# Weighing substitutions in a minibinder for an O-methyltransferase

The target is an O-methyltransferase from Pseudomonadota.

Target sequence: MKEAMTMRLSELKDELARFGAENDGRETERGRRMLNITPDTGEFLSVLVRFGQARRVLEIGTSNGYSTLWLAEAAAAIDGHVTTLESADDKVAMARATFARSGLAAHITLVQRDAGLWLAQAADA

Starting binder sequence: VRISDDGNTLYVEFNGQTLEVTFDFDRTVIASVSFKDGDLEIDVILVRDENGDPVLLYVIRYADDSQ

The two are predicted to dock like this:
């Protein structure tokens, strides 16, 4: 089971990276760009989650869900969970589809909220 | 990724740069690092919540944030 999920996840990551490069190569509007991290950054995030034992991860800026997959993969390995915030309707729709395809949906909560407002409430705690 | 002799520092190379992240599990802010990935500015903070549990905060900002 994990082997099949890992194979699908790597293929999904490659698909998202290719889509992001094509989209951002032709889009000049920031809102229409995916603005994906590099795979090297994804690996770095995975190390931080695992080494830090961060069973709870908060991501501000989901976009199409690419970085979220890296975070959730690492979180799942330590029995953790990722909460990710995105306000744009089209990005939320893409991210939900991404998470469903990944097999990591049980480890991800996508919140469609204004990140500034959400962070202000968290910081008051 | 390399780990220091005391096991508390990660040395990570990517995008032509080497980052050093030191973890101090005795403090509320356990680790903090800021770096860039192309046009993205990234902040990562590992901090304890009110229950003492580690939480990783990951924030992506656009370097060209003129809006």
């Amino acid at each position: 089971m994990k082997e099949a999920m890992t194979m699908r996840l790597s293929e999904l990551k490659d698909e998202l990276a290719r889509f992001g490069a094509e989209n951002d190569g032709r889009e000049t509007e920031r809102g229409r760009r995916m603005l994906n991290i590099t795979p090297d950054t994804g690996e770095f995030l995975s190390v931080l989650v695992r080494f830090g034992q961060a069973r709870r991860v908060l991501e501000i800026g989901t976009s199409n869900g690419y970085s979220t997959l890296w975070l959730a993969e690492a979180a799942a390995a330590i029995d953790g969970h990722v909460t990710t915030l995105e306000s744009a309707d089209d990005k939320v729709a893409m991210a939900r589809a991404t998470f469903a395809r990944s097999g990591l949906a049980a480890h991800i909560t996508l919140v469609q909220r204004d990140a500034g407002l959400w962070l202000a409430q968290a910081a008051d705690a | 990724v390399r780990i220091s002799d005391d096991g508390n520092t990660l040395y990570v190379e990517f995008n032509g740069q080497t980052l050093e992240v030191t973890f101090d599990f005795d403090r509320t802010v356990i680790a903090s690092v800021s770096f860039k990935d192309g046009d993205l500015e990234i902040d990562v903070i590992l901090v304890r919540d009110e229950n003492g549990d580690p939480v990783l905060l990951y924030v992506i900002r656009y370097a060209d944030d003129s809006q």

All structures and changes in binding described here come from computation, not measurement.

## 1. Positions 1 and 14

What happens with methionine in place of the binder's Val1 and isoleucine in place of its Phe14? Val1, in a loop, touches target Val47; Phe14, on strand 2, meets target Asp40 and Phe44.

Prediction: The variant scores above the start and becomes the incumbent, the design to beat. Both positions keep their partners, while binder Asn15 gains a backbone hydrogen bond to target Asp40. Neither substitution can be credited alone.

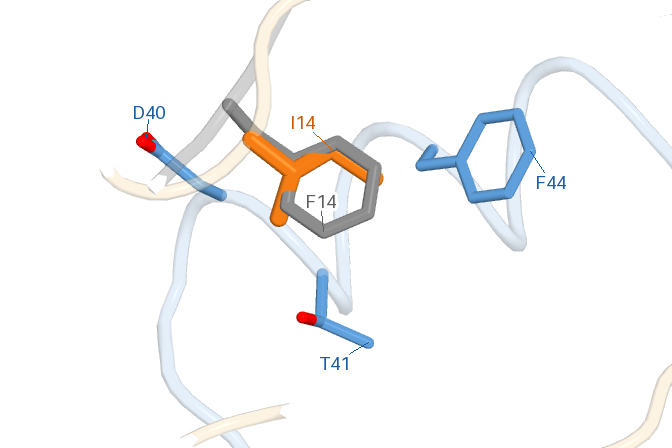
Isoleucine (orange) in place of Phe14 (gray), with target Asp40, Thr41 and Phe44 (blue). Only one of the repeated predictions is pictured each time, with dashes for its possible hydrogen bonds; some don't hold up in repeat predictions, and the text doesn't count them.

## 2. Position 54

Binder Pro54, on strand 6, rests against target Gln53. What does tyrosine in place of Pro54 do?

Prediction: The variant scores level with the incumbent, which stays. Tyrosine keeps the contact and forms backbone hydrogen bonds with target Arg55 and Arg56, yet these bring no computed gain.

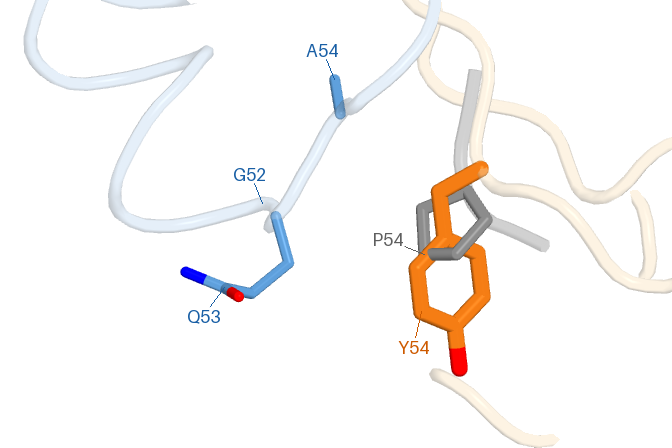
Tyrosine in place of Pro54, beside target Gly52, Gln53 and Ala54.

## 3. Position 62

Farther along strand 6, binder Tyr62 touches target Arg30 and Leu35. How does proline in place of Tyr62 fare?

Prediction: It is predicted to be tolerated, and is not kept. Proline reaches both partners, suggesting that the aromatic ring is dispensable.

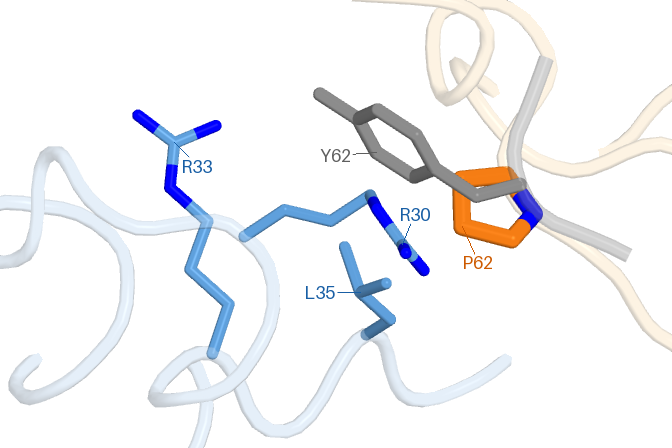
Proline in place of Tyr62, near target Arg30, Arg33 and Leu35.

## 4. Position 5

Binder Asp5, on strand 1, has no lasting contact with the target. Does arginine in place of Asp5 matter?

Prediction: The substitution is predicted to be advantageous and is carried forward. Arginine reaches target Phe51, plausibly because a long, cationic side chain suits an aromatic ring. Binder Met1 also shifts from target Val47 to Asp40 and Glu43.

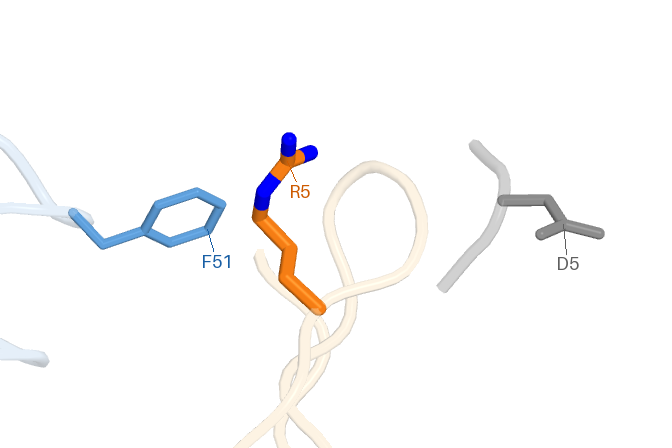
Arginine in place of Asp5 by target Phe51, with the earlier binder overlaid on the new pose.

## 5. Positions 44 and 49

On binder strand 5, Val44 packs against target Leu48 and Asp49 forms a salt bridge with target Arg56. What follows from arginine in place of Val44 and valine in place of Asp49?

Prediction: This variant scores far below the incumbent. Neither new residue holds a target contact. A charge in a hydrophobic patch, the lost salt bridge, or both could be responsible.

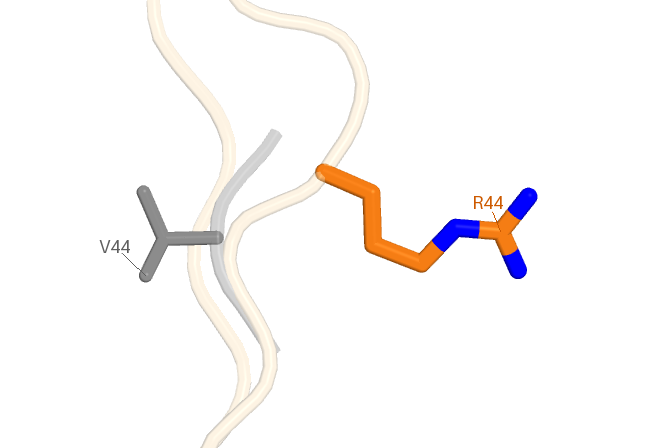
Arginine in place of Val44, with the earlier binder overlaid on the new pose and no target residue near enough to draw.

## 6. Position 62

With Arg5 present, binder Tyr62 still touches target Arg30 and Leu35. What does proline in place of Tyr62 do now?

Prediction: The two designs score about alike, so the incumbent stands. Proline retains only target Leu35, at no apparent cost.

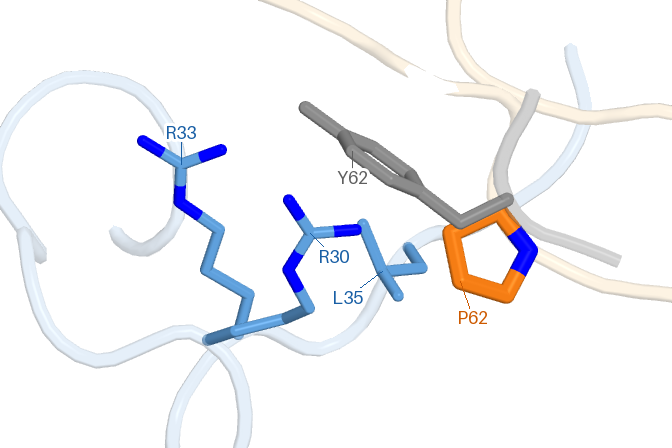
Proline in place of Tyr62, with target Arg30, Arg33 and Leu35.

## 7. Positions 46 and 62

What if isoleucine in place of Leu46 accompanies proline in place of Tyr62? Binder Leu46, on strand 5, lies against target Gly52, and Tyr62 against target Arg30 and Leu35.

Prediction: The pair is predicted to be tolerated but is not adopted. Isoleucine only grazes target Leu48 and Gly52, and proline keeps target Arg30. Close packing at position 46 seems inessential.

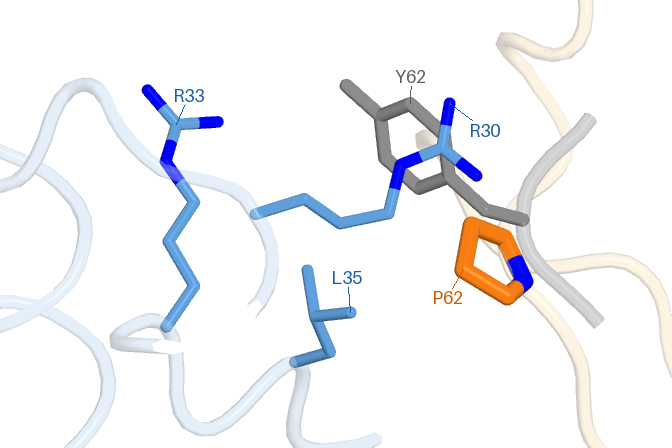
Proline in place of Tyr62, alongside target Arg30, Arg33 and Leu35.

## 8. Position 65

Asp65, in a binder loop, forms a salt bridge with target Arg30. How does tryptophan in place of Asp65 compare?

Prediction: It scores on a par with the incumbent, which remains. Tryptophan finds no stable partner, so the bridge probably contributes little.

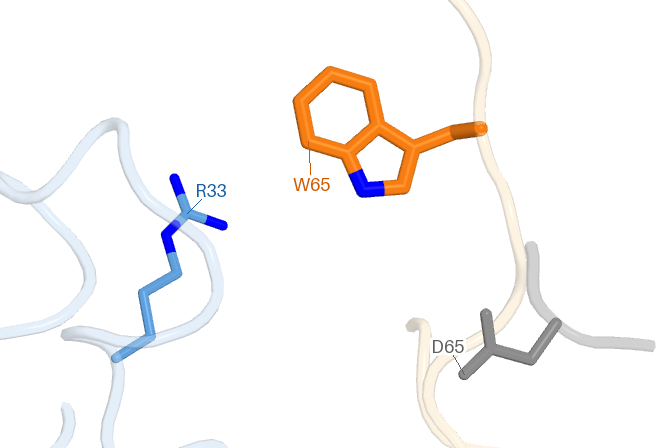
Tryptophan in place of Asp65 near target Arg33, with the earlier binder superposed on the new pose.

## 9. Positions 19 and 23

Binder Leu19, on strand 3, touches target Phe44; binder Phe23, in a loop, covers target Leu48, Phe51 and Gly52. What of isoleucine in place of Leu19 with arginine in place of Phe23?

Prediction: Together they are predicted to be tolerated, leaving the incumbent unchanged. Isoleucine just brushes target Phe44, while arginine packs against target Phe51 and hydrogen-bonds to its backbone. New packing, including binder Ile3 on target Phe44, may offset the losses.

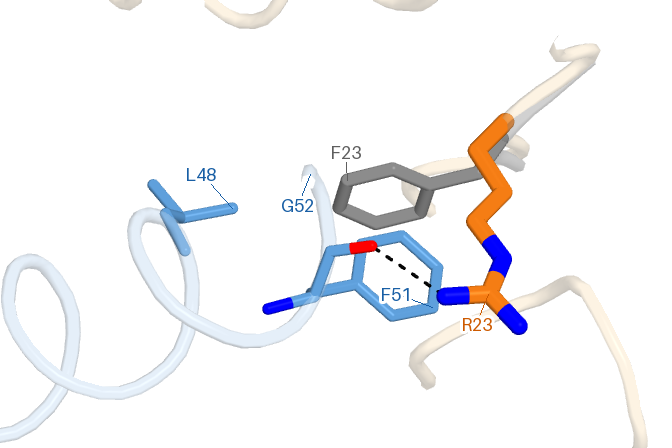
Arginine in place of Phe23, with target Leu48, Phe51 and Gly52.

## 10. Position 23

How does tryptophan in place of Phe23 suit the same target patch of Leu48, Phe51 and Gly52?

Prediction: It is predicted to be damaging. All those contacts persist, so they do not explain the result; the larger ring may fit less comfortably.

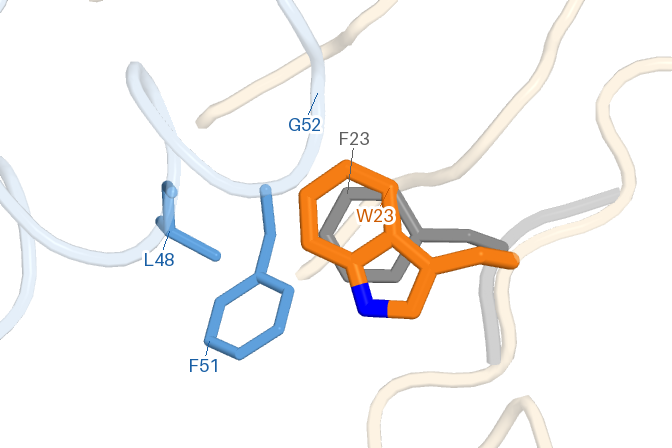
Tryptophan in place of Phe23, with target Leu48, Phe51 and Gly52.

## 11. Position 65

What does alanine in place of Asp65, the binder's salt-bridge partner for target Arg30, bring?

Prediction: Little changes, and the incumbent stays. Alanine makes no persistent contact, again suggesting that the bridge is expendable.

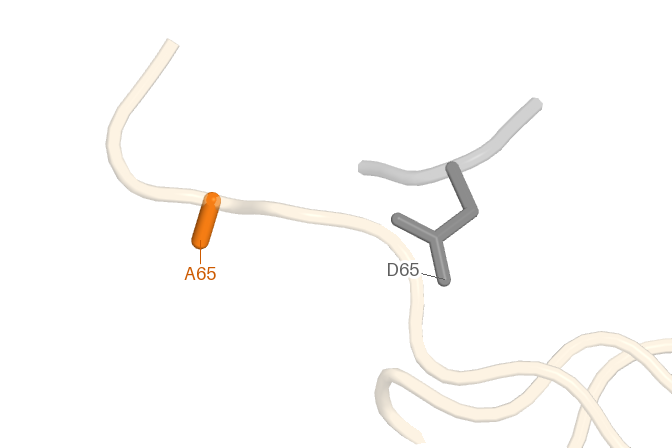
Alanine in place of Asp65, with the earlier binder overlaid on the new pose and no target residue in drawing range.

## 12. Position 65

Glutamine is polar but uncharged. How does glutamine in place of Asp65 fare, where the aspartate pairs with target Arg30?

Prediction: This too is predicted to be tolerated and is not kept. Glutamine holds no target contact. Water may screen the original charge pair, leaving little to lose.

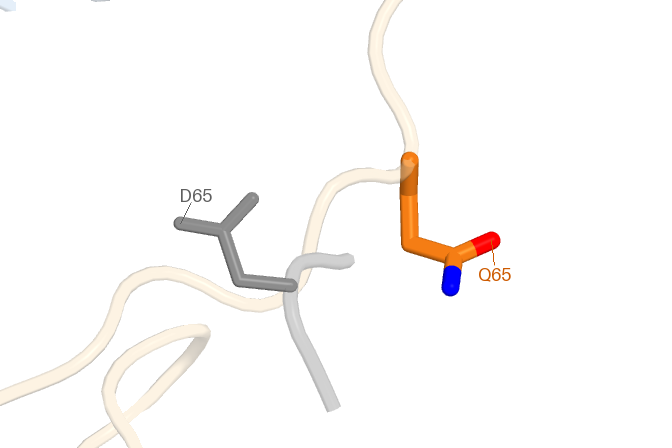
Glutamine in place of Asp65, with the earlier binder superposed on the new pose and no target residue close enough to show.

## 13. Position 58

Binder Tyr58, on strand 6, packs against target Leu45, Glu59, Ser67 and Leu71, and its backbone pairs with target Leu58 and Ile60. What happens with isoleucine in place of Tyr58?

Prediction: The variant scores above the incumbent and replaces it. The backbone hydrogen bonds survive, though of the packing partners only Leu71 remains. A compact, β-branched side chain may suit the paired strands and avoid burying a hydroxyl group.

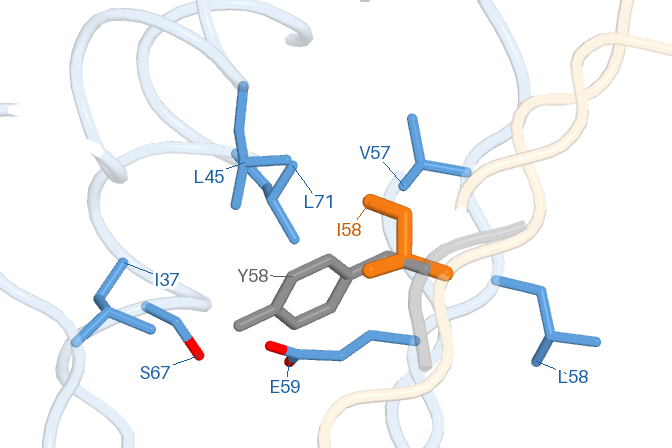
Isoleucine in place of Tyr58, among target residues including Leu45, Leu58, Glu59, Ser67 and Leu71.

## 14. Positions 55 and 62

On binder strand 6, Val55 touches target Arg56, and Tyr62 meets target Arg30 and Leu35. What comes of asparagine in place of Val55 with proline in place of Tyr62?

Prediction: The pair is predicted to be advantageous, and both join the incumbent. Asparagine keeps target Arg56, and proline keeps target Arg30. Proline's earlier neutrality hints at a role for asparagine, but no variant isolates it, and the contacts offer no clear explanation.

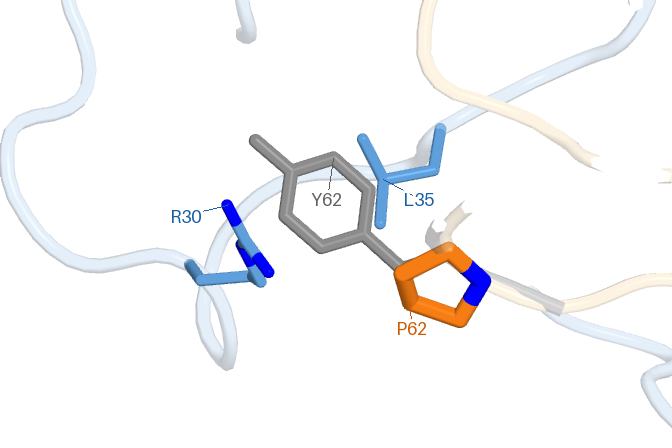
Proline in place of Tyr62, beside target Arg30 and Leu35.

## 15. Positions 19 and 23

What about aspartate in place of Leu19 and asparagine in place of Phe23? The leucine contacts target Phe44, and the phenylalanine target Leu48, Phe51 and Gly52.

Prediction: The combination is predicted to be severely damaging. Both positions disengage, and binder Arg5 loses target Phe51. Short polar side chains probably cannot cover this hydrophobic helix face, though each one's share is unknown.

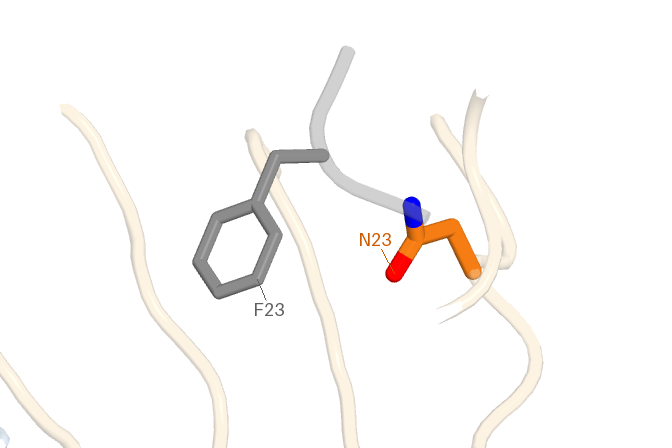
Asparagine in place of Phe23, with the earlier binder overlaid on the new pose and no target residue near enough to draw.

## 16. Position 10

Binder Leu10, on strand 2, leans on target Phe51. What does phenylalanine in place of Leu10 change?

Prediction: It scores about even with the incumbent, so leucine stays. The ring touches target Val47 as well as Phe51, suggesting room for a larger hydrophobic group but no need for one.

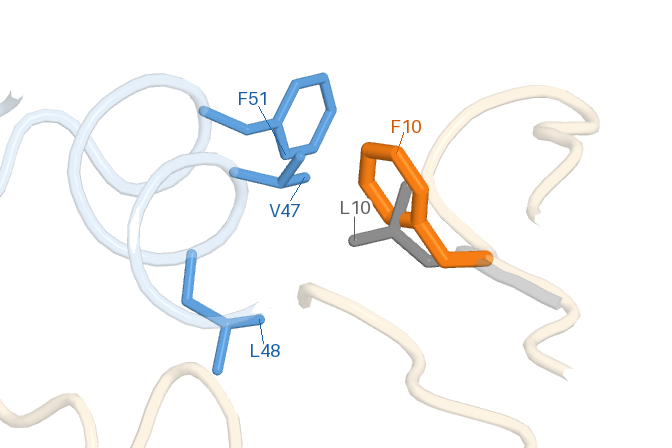
Phenylalanine in place of Leu10, with target Val47, Leu48 and Phe51.

## 17. Position 10

And lysine in place of Leu10, facing that same target Phe51?

Prediction: This variant scores below the incumbent. Lysine still touches the ring, but its charge is probably ill suited to such nonpolar surroundings. Binder Ile3 also loses target Phe44.

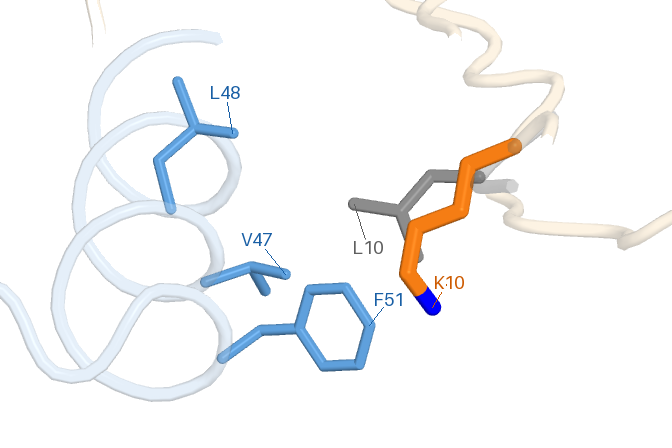
Lysine in place of Leu10, with target Val47, Leu48 and Phe51.

## What the target wants from a binder

The best design is variant 14, which scores far above the start and carries Met1, Arg5, Ile14, Asn55, Ile58 and Pro62.

Final binder sequence: MRISRDGNTLYVEINGQTLEVTFDFDRTVIASVSFKDGDLEIDVILVRDENGDPNLLIVIRPADDSQ

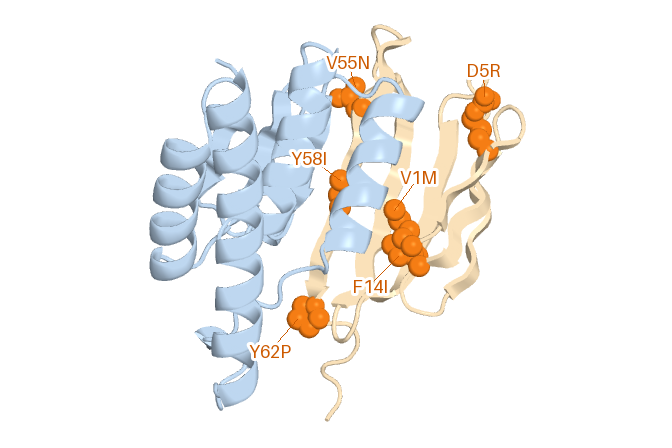
The final complex, with the target pale blue, the binder pale orange and side chains that differ from the start as orange spheres.

The predictions favor a binder whose strand 6 pairs, through the backbone at positions 56, 58 and 60, with target Arg56, Leu58 and Ile60. Isoleucine is preferred to tyrosine at binder position 58. Binder Asp37 adds hydrogen bonds to target Thr38 and Thr41, though it is never varied.

They also favor largely hydrophobic cover for target Phe44, Leu48 and Phe51, supplied by binder positions 10, 14, 19, 23 and 44. Leucine or phenylalanine serves at 10, and arginine at 5 extends the cover. Met1 with Ile14, and Asn55 with Pro62, are favored as pairs, while position 65 accepts every residue tried.

The predictions disfavor lysine at 10 and tryptophan at 23, and most strongly the binder pairs Asp19 with Asn23 and Arg44 with Val49. Extra contacts alone do not ensure better predicted binding.